Side chains at the interface of a nanobody and a Bacillus ASCH domain

The target is an ASCH domain-containing protein from Bacillus.

Target sequence: MNETVHDLKIMPQYLWAVKTGIKGFEIRKNDREFQVGDILRLREYKDGQYTGRLVLGRITFITSFEQKDNYVVLNFKRLRLDEAV

Starting nanobody, numbered sequentially along the chain: QVQLVESGGGVVQPGRSLRLSCAASGFTIGYSSTGWYRQAPGKQRELVASIFPGTDGAYYADSVKGRFTISRDNSKNTMYLQMNSLKPEDTAVYYCAKLLLSSYTDDDNVWGQGTQVTVSS

Predicted starting complex, target first:
């Protein structure tokens, strides 16, 4: 499996929601040909700048059901970065 | 149509408290992601706090942690911001918002009209 990594901006409150396990999905334009198994690199973006904080997630499920044209729901599992890694 | 109306702003001395209210109509506040933003003169609008459906957990900006508490009363379809230990740097127009799950932009939020909070001796 190719290890495609997609860099995506995420606002602080949603990064917090992903880190705490409240949110396990993203709704995005499918402008990247997202595939199950790809990696989302969700990079915190605040006031026009990246803060340096991020979360990685592996896409586990994709659907466009009931979405606007060209939008997909990306379900992902957070990849936990142990400090020893 | 979705509408949000803020109230409870005013002029207070440093160290005092205010409670802001956000009355929602056209949607059920308890099933939505909602939050408070503020904008000081000449500055960009900044997120203060967010609350999400199905959890008691809330996000707070670092500048307000420990001083501000976001909450909601679903029976009144109303969200609140309890602001304690107010500082002059909290002076801003405060907006409530319905957050649309565009996790990369707030351009799609539905905004209230705002309520002025002024912290001044």
């Amino acid at each position: 499996m190719n290890e495609t990594v997609h860099d995506l901006k995420i606002m602080p409150q949603y990064l917090w929601a992903v880190k705490t396990g409240i949110k396990g999905f993203e709704i995005r334009k499918n402008d990247r040909e997202f595939q199950v198994g790809d990696i989302l690199r969700l990079r915190e973006y605040k006031d026009g700048q990246y803060t340096g904080r991020l979360v990685l997630g592996r896409i586990t499920f994709i659907t466009s059901f009931e979405q606007k044209d060209n939008y997909v729901v990306l379900n992902f599992k957070r990849l936990r970065l142990d400090e020893a890694v | 149509q979705v509408q949000l109306v803020e109230s409870g702003g005013g002029v207070v001395q440093p160290g005092r408290s205010l409670r802001l209210s956000c009355a929602a109509s056209g949607f059920t506040i308890g099933y939505s992601s909602t939050g408070w933003y503020r904008q000081a003169p000449g500055k960009q609008r900044e997120l203060v706090a967010s609350i999400f459906p199905g959890t008691d957990g809330a996000y707070y900006a670092d500048s307000v942690k420990g001083r501000f508490t976001i909450s909601r009363d679903n029976s009144k379809n109303t969200m609140y911001l309890q602001m304690n230990s107010l500082k002059p740097e909290d002076t801003a127009v405060y907006y409530c918002a319905k957050l649309l799950l565009s996790s990369y932009t707030d351009d799609d939020n539905v905004w209230g009209q705002g309520t002025q909070v002024t912290v001044s001796s």

Every structure and outcome here is a computed prediction, and none is measured.

The first candidate changes the binder's leucine 100 to glutamine, in CDR3, where the leucine only grazes target Tyr14. The edit has no appreciable predicted effect, and the starting sequence remains the working design. Gln100 makes a backbone hydrogen bond to Tyr14, which apparently adds little here.

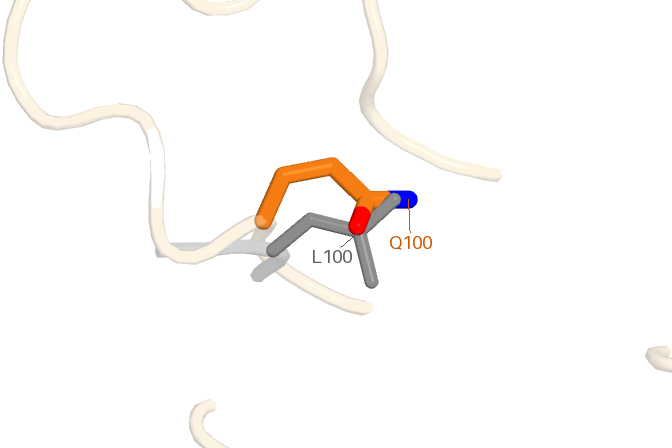
Leucine 100 to glutamine, with no target residue near enough to draw; close-ups show old side chains in gray, new ones in orange and target residues in blue. Dashes in these pictures mark polar contacts in a single prediction; the text goes by what most predictions agree on, which may be fewer bonds.

Next is leucine 99 to aspartate, at a CDR3 position that brushes target Gln13 and Tyr14. Predicted binding stays put, and the edit is dropped. Asp99 packs against Tyr14 and hydrogen bonds to it, but binder Thr55 and Leu101 lose target Ile22 and Phe25, respectively. Gains and losses may cancel.

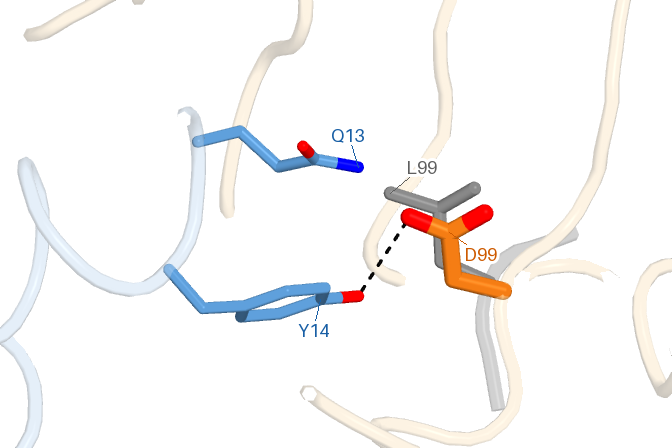
Leucine 99 to aspartate, beside target Gln13 and Tyr14.

In CDR2, threonine 55 to valine alters a residue resting on target Ile22. Modelled binding is preserved, and the threonine stays. Valine has nearly the same shape and still meets Ile22, which probably explains the tie, although binder Phe52 loses target Ala17.

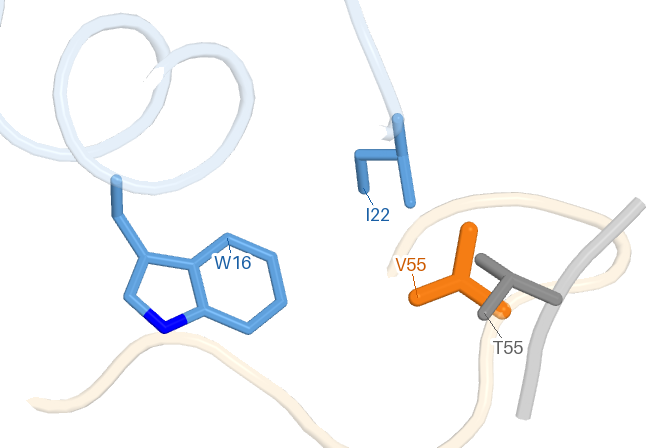
Threonine 55 to valine, with target Trp16 and Ile22.

Serine 102 to aspartate puts a charge where CDR3 lightly touches target Tyr14. The predicted effect is negligible, so the edit is not kept. Asp102 only skims target Met11 and Tyr14, seemingly finding no partner for its charge, and binder Ser103 loses its hydrogen bond to target Arg28.

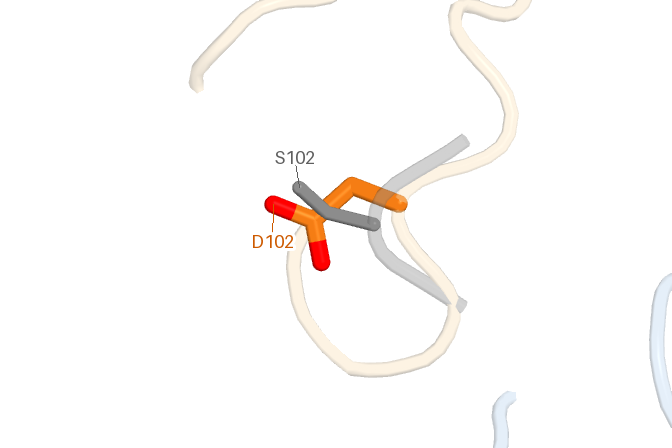
Serine 102 to aspartate, with no target residue close enough to show.

The next candidate combines serine 50 to glycine with tyrosine 104 to serine. Ser50, in CDR2, sits against target Gln13, and Tyr104, in CDR3, against target Lys9 and Arg28. Predicted binding goes down, and neither edit is kept. The complex cannot be modelled reliably, so contacts offer no explanation. Losing a ring that can lie along long basic side chains is a plausible cost, as is the flexibility of glycine.

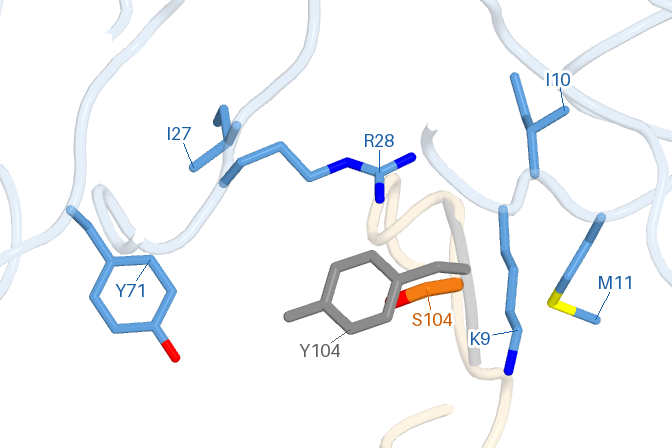
Tyrosine 104 to serine, with target residues including Lys9 and Arg28.

Phenylalanine 52 to glutamine replaces a CDR2 ring that contacts target Gln13, Tyr14, Trp16 and Ala17. Binding is predicted to be impaired, and Phe52 stays. The binder's placement is uncertain, but a flexible polar amide is probably a poor substitute for a ring on this largely hydrophobic stretch of helix.

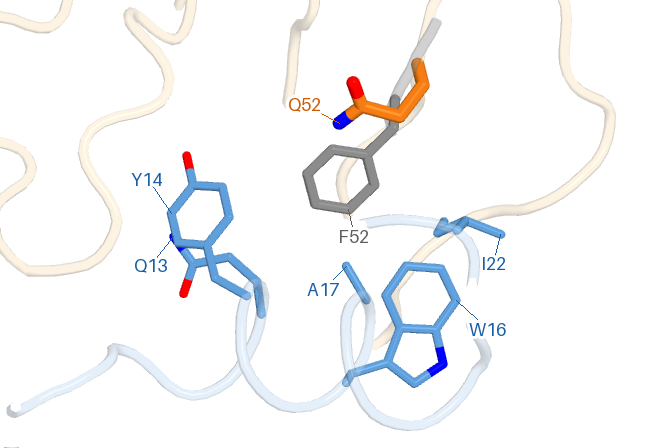
Phenylalanine 52 to glutamine, among target Gln13, Tyr14, Trp16, Ala17 and Ile22.

Serine 50 to threonine comes with tyrosine 59 to tryptophan, both in CDR2. The serine meets target Gln13, and the tyrosine covers target Pro12, Gln13 and Trp16. The pair is computed to be about neutral and is set aside. Trp59 covers the same residues, suggesting that another large ring can serve. Thr50 hardly reaches Gln13, and binder Thr55 and Asp106 lose target Ile22 and Met11, respectively.

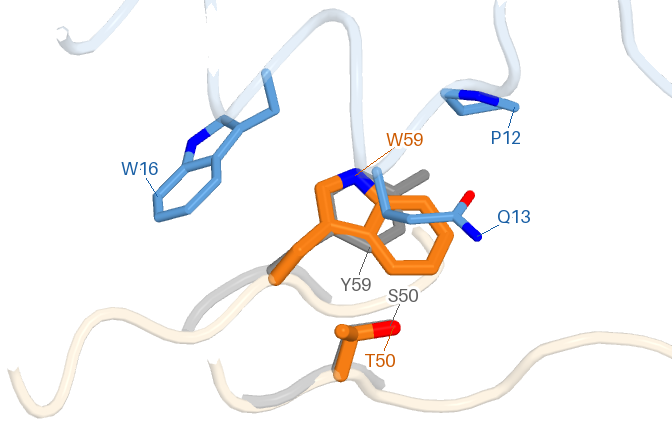
Tyrosine 59 to tryptophan and serine 50 to threonine, with target Pro12, Gln13 and Trp16.

Serine 33 to isoleucine, in CDR1, is paired with serine 102 to leucine. Ser33 has no lasting contact with the target, and Ser102 grazes target Tyr14. Predicted binding goes up, and this becomes the working design. Ile33 brushes Tyr14, Leu102 and its neighbor Leu101 pack against target Ile27, and binder Leu99 settles on target Gln13. Burying more nonpolar surface is the likely benefit, though neither edit can be credited alone.

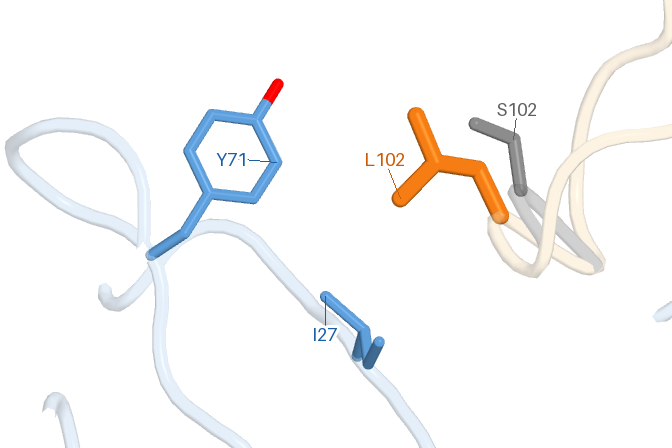
Serine 102 to leucine, beside target Ile27 and Tyr71.

Further along CDR3 come tyrosine 104 to leucine and threonine 105 to tryptophan. The tyrosine lies against target Lys9 and Arg28, while the threonine just reaches target Met11. Modelled binding is impaired, and both edits are dropped. Leu104 keeps the tyrosine's partners and Trp105 reaches target Tyr45, but binder Ser103 loses its hydrogen bond to Arg28 and binder Asp106 leaves Met11. The new side chains may shift the loop.

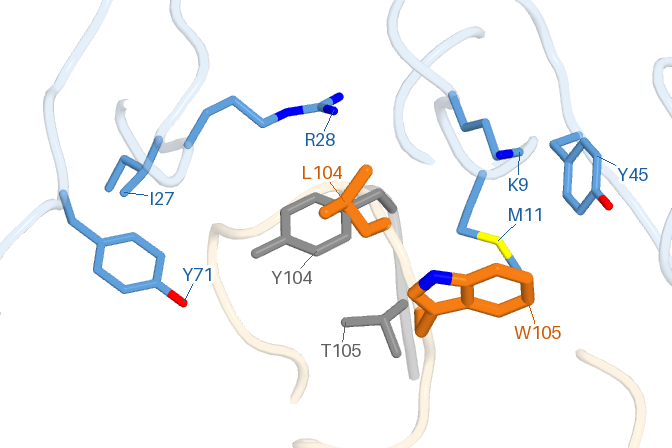
Tyrosine 104 to leucine and threonine 105 to tryptophan, with target Lys9, Met11, Arg28 and Tyr45.

Tyrosine 59 to valine is tried with leucine 101 to glycine. Tyr59 spans target Pro12, Gln13 and Trp16, and Leu101, in CDR3, contacts target Phe25 and Ile27. The prediction is unfavorable, so the working design stands. Val59 misses Pro12, and Gly101 merely skims target Tyr14 and Lys23. Binder Ser50 also leaves Gln13, and binder Leu100 loses the backbone hydrogen bond to Tyr14 that it has in the working design. Both edits remove nonpolar bulk, so either could be responsible.

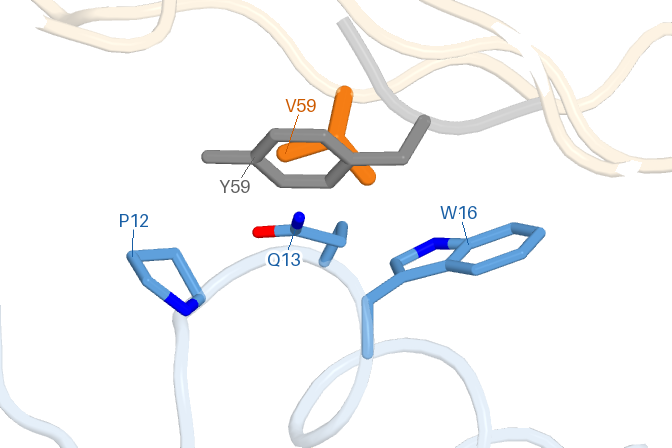
Tyrosine 59 to valine, against target Pro12, Gln13 and Trp16.

Serine 50 to leucine and leucine 100 to serine come next. Ser50 touches target Gln13, and Leu100 has its backbone hydrogen bond to target Tyr14. Computed binding goes up, and both edits enter the working design. Leu50 still meets Gln13, while Ser100 holds no stable contact. Binder Phe52 loses Gln13 and Tyr14, and binder Leu99 loses Gln13. These contacts do not explain the gain.

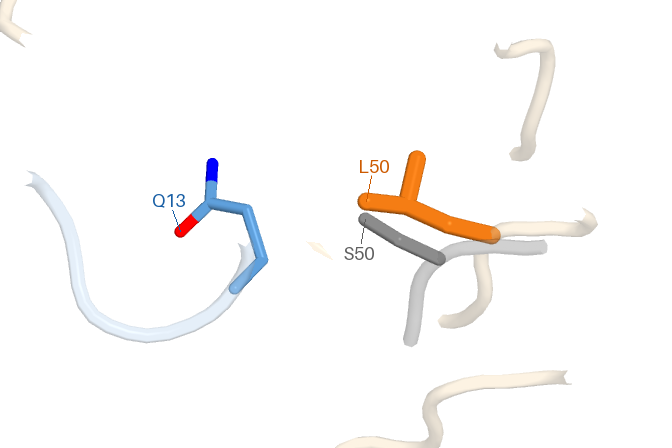
Serine 50 to leucine, next to target Gln13.

Tyrosine 59 to alanine is combined with serine 103 to arginine. Tyr59 now rests on target Gln13 and Trp16. Ser103, in CDR3, fits against target Ile10 and Tyr14, pairs its backbone with that of target Met11, and hydrogen bonds to target Glu26 and Arg28. Predicted binding is severely impaired, and neither edit is kept. No dependable model of the complex emerges. Arginine may be too large for the serine's niche and be repelled by Arg28, while alanine gives up the ring that covers the helix.

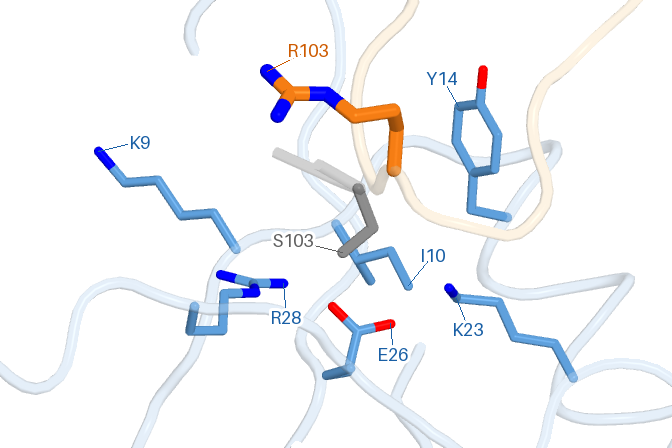
Serine 103 to arginine, with target residues including Ile10, Tyr14, Glu26 and Arg28.

Leucine 50 to serine returns the starting residue to a position where the leucine lies on target Gln13. The prediction is strongly favorable, making this the working design. Ser50 keeps the contact, binder Phe52 regains target Gln13 and Tyr14, and binder Ile33 packs against Tyr14. Leucine probably crowds the helix away from its other partners. Since this candidate differs from the one that introduced Ile33 and Leu102 only by Ser100, the comparison also isolates leucine 100 to serine as a predicted gain.

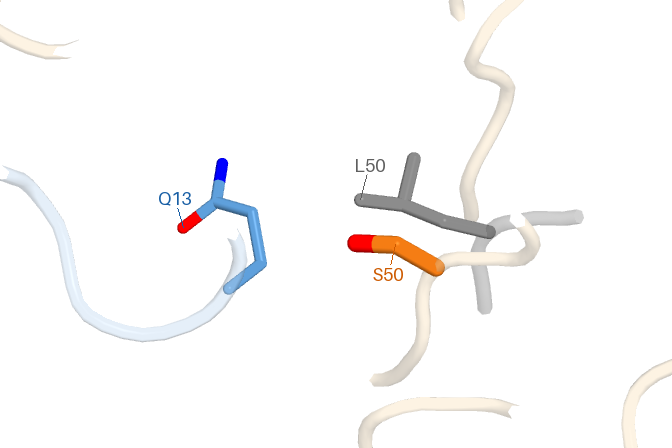
Leucine 50 to serine, next to target Gln13.

Phenylalanine 52 to valine accompanies tyrosine 59 to phenylalanine. Phe52 touches target Gln13, Tyr14, Trp16, Ala17 and Ile22, and Tyr59 covers target Pro12, Gln13 and Trp16. Modelled binding goes down, and the pair is dropped. Phe59 retains the tyrosine's partners, but Val52 reaches only Trp16 and Ile22, and binder Ser50 leaves Gln13. Reduced coverage of the helix is a likely cost, although the missing hydroxyl at position 59 could also matter.

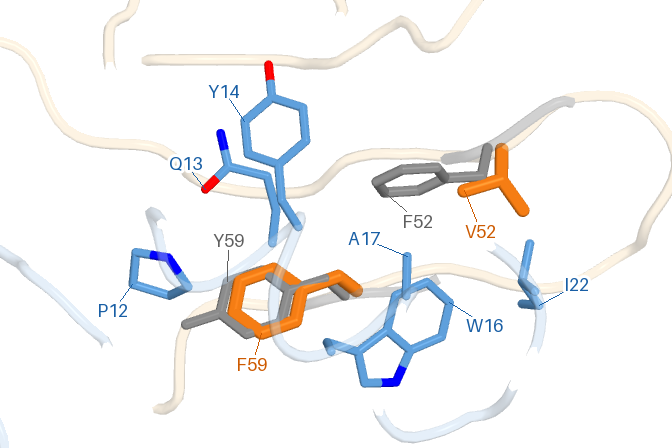
Phenylalanine 52 to valine and tyrosine 59 to phenylalanine, with target Pro12, Gln13, Tyr14, Trp16, Ala17 and Ile22.

Phenylalanine 52 to arginine and tyrosine 59 to threonine replace the same two rings on the target's helix. Computed binding is greatly impaired, so both rings stay. Arg52 keeps target Trp16, Ala17 and Ile22 but misses Gln13 and Tyr14, and Thr59 only grazes target Pro12 and Trp16. Binder Ser50 and Thr55 lose their contacts too. Framework Tyr37 gains a hydrogen bond to Gln13, and binder Leu99 and Asp106 reach target Tyr14 and Met11, respectively, but these additions apparently cannot replace the aromatic packing.

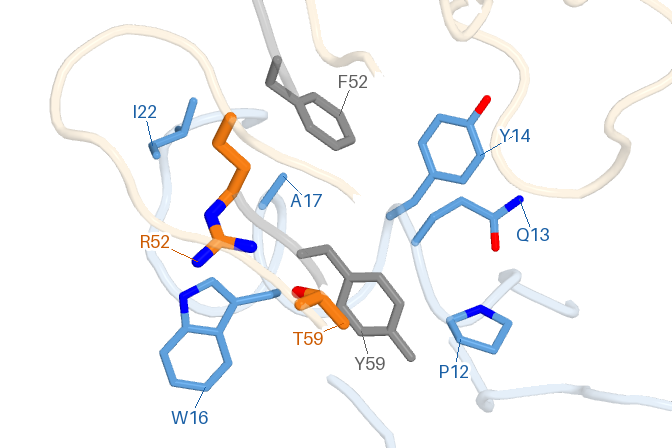
Phenylalanine 52 to arginine and tyrosine 59 to threonine, with target Pro12, Gln13, Tyr14, Trp16, Ala17 and Ile22.

Another candidate joins phenylalanine 52 to arginine with leucine 101 to tryptophan. Phe52 lies across the target's helix and Ile22, and Leu101 against target Phe25 and Ile27. The prediction is strongly unfavorable, and the working design stands. Arg52 meets target Trp16, Thr20 and Ile22, with a hydrogen bond to Thr20. Trp101 leaves Ile27, contacts target Tyr14, Ile22, Lys23 and Phe25, and makes backbone hydrogen bonds to Tyr14 and Lys23. The surrounding gains and losses of the previous candidate recur, and binder Ser103 also loses its bond to target Arg28. Plentiful new contacts seem not to compensate for disturbing the existing fit.

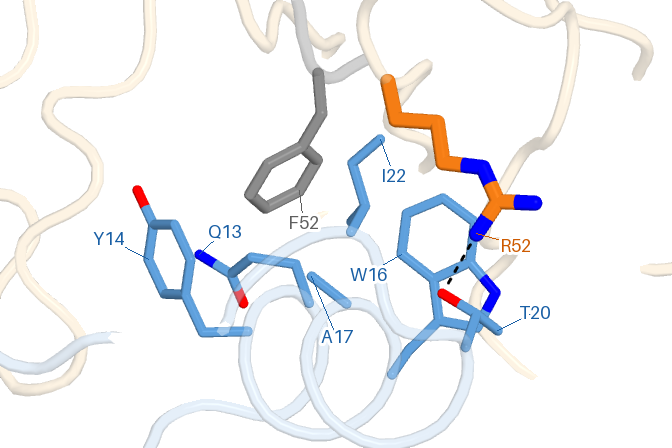
Phenylalanine 52 to arginine, with target residues including Trp16, Thr20 and Ile22.

Tyrosine 59 to serine is paired with serine 100 to valine. Tyr59 covers target Pro12, Gln13 and Trp16, and Ser100 now has a backbone hydrogen bond to target Tyr14. Predicted binding goes down sharply, and both edits are dropped. The binder cannot be placed well enough to read contacts. Serine is probably too small to cover the helix, and a branched valine may constrain CDR3, but their effects cannot be separated.

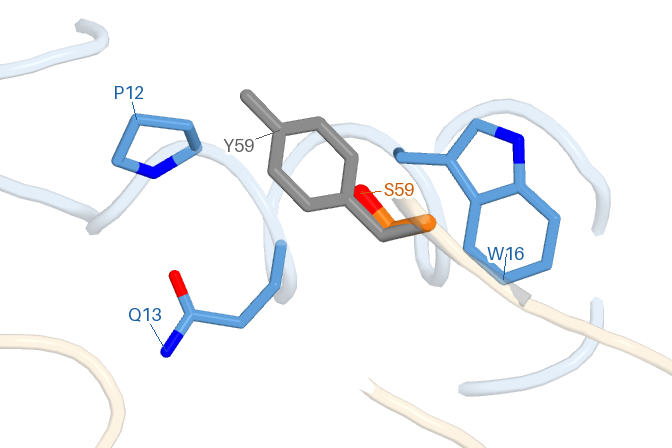
Tyrosine 59 to serine, with target Pro12, Gln13 and Trp16.

The best design of the series carries serine 33 to isoleucine, leucine 100 to serine and serine 102 to leucine. It is predicted to bind far better than the start, with a confidently modelled interface.

Final sequence: QVQLVESGGGVVQPGRSLRLSCAASGFTIGYSITGWYRQAPGKQRELVASIFPGTDGAYYADSVKGRFTISRDNSKNTMYLQMNSLKPEDTAVYYCAKLSLLSYTDDDNVWGQGTQVTVSS

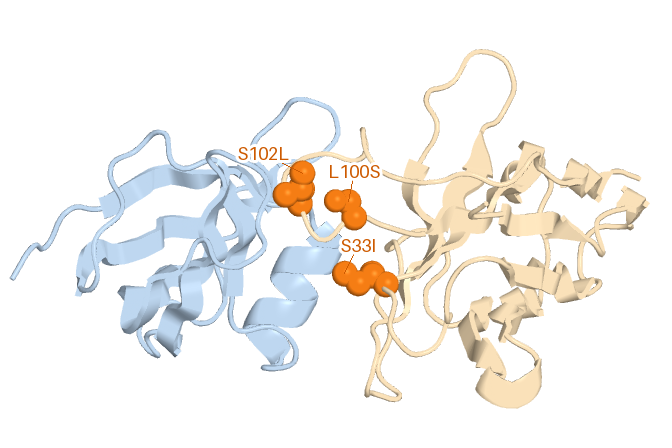
The final complex, with the target in pale blue, the binder in pale orange and the side chains that differ from the start as orange spheres.

Against this target, the predictions favor aromatic cover for the helix running from Pro12 to Ala17. That means phenylalanine at binder position 52 and a large ring at 59, where tryptophan appears able to stand in for tyrosine. Beside them, position 50 does much better with a small serine than with leucine. Isoleucine at 33 and leucine at 102 are favored as a pair, the first on target Tyr14 and the second on target Ile27 and Tyr71, next to binder Leu101.

Elsewhere in CDR3, the predictions favor serine over leucine at 100, for reasons the contacts leave unclear. They also support keeping Ser103, which hydrogen bonds to target Met11, Glu26 and Arg28, and Tyr104, which lies along target Lys9 and Arg28, though both are tested only in paired edits. They argue against small, polar or charged replacements for the CDR2 rings, against bulk at 50 and probably at 103, and against adding contacts at the expense of the fit on the helix.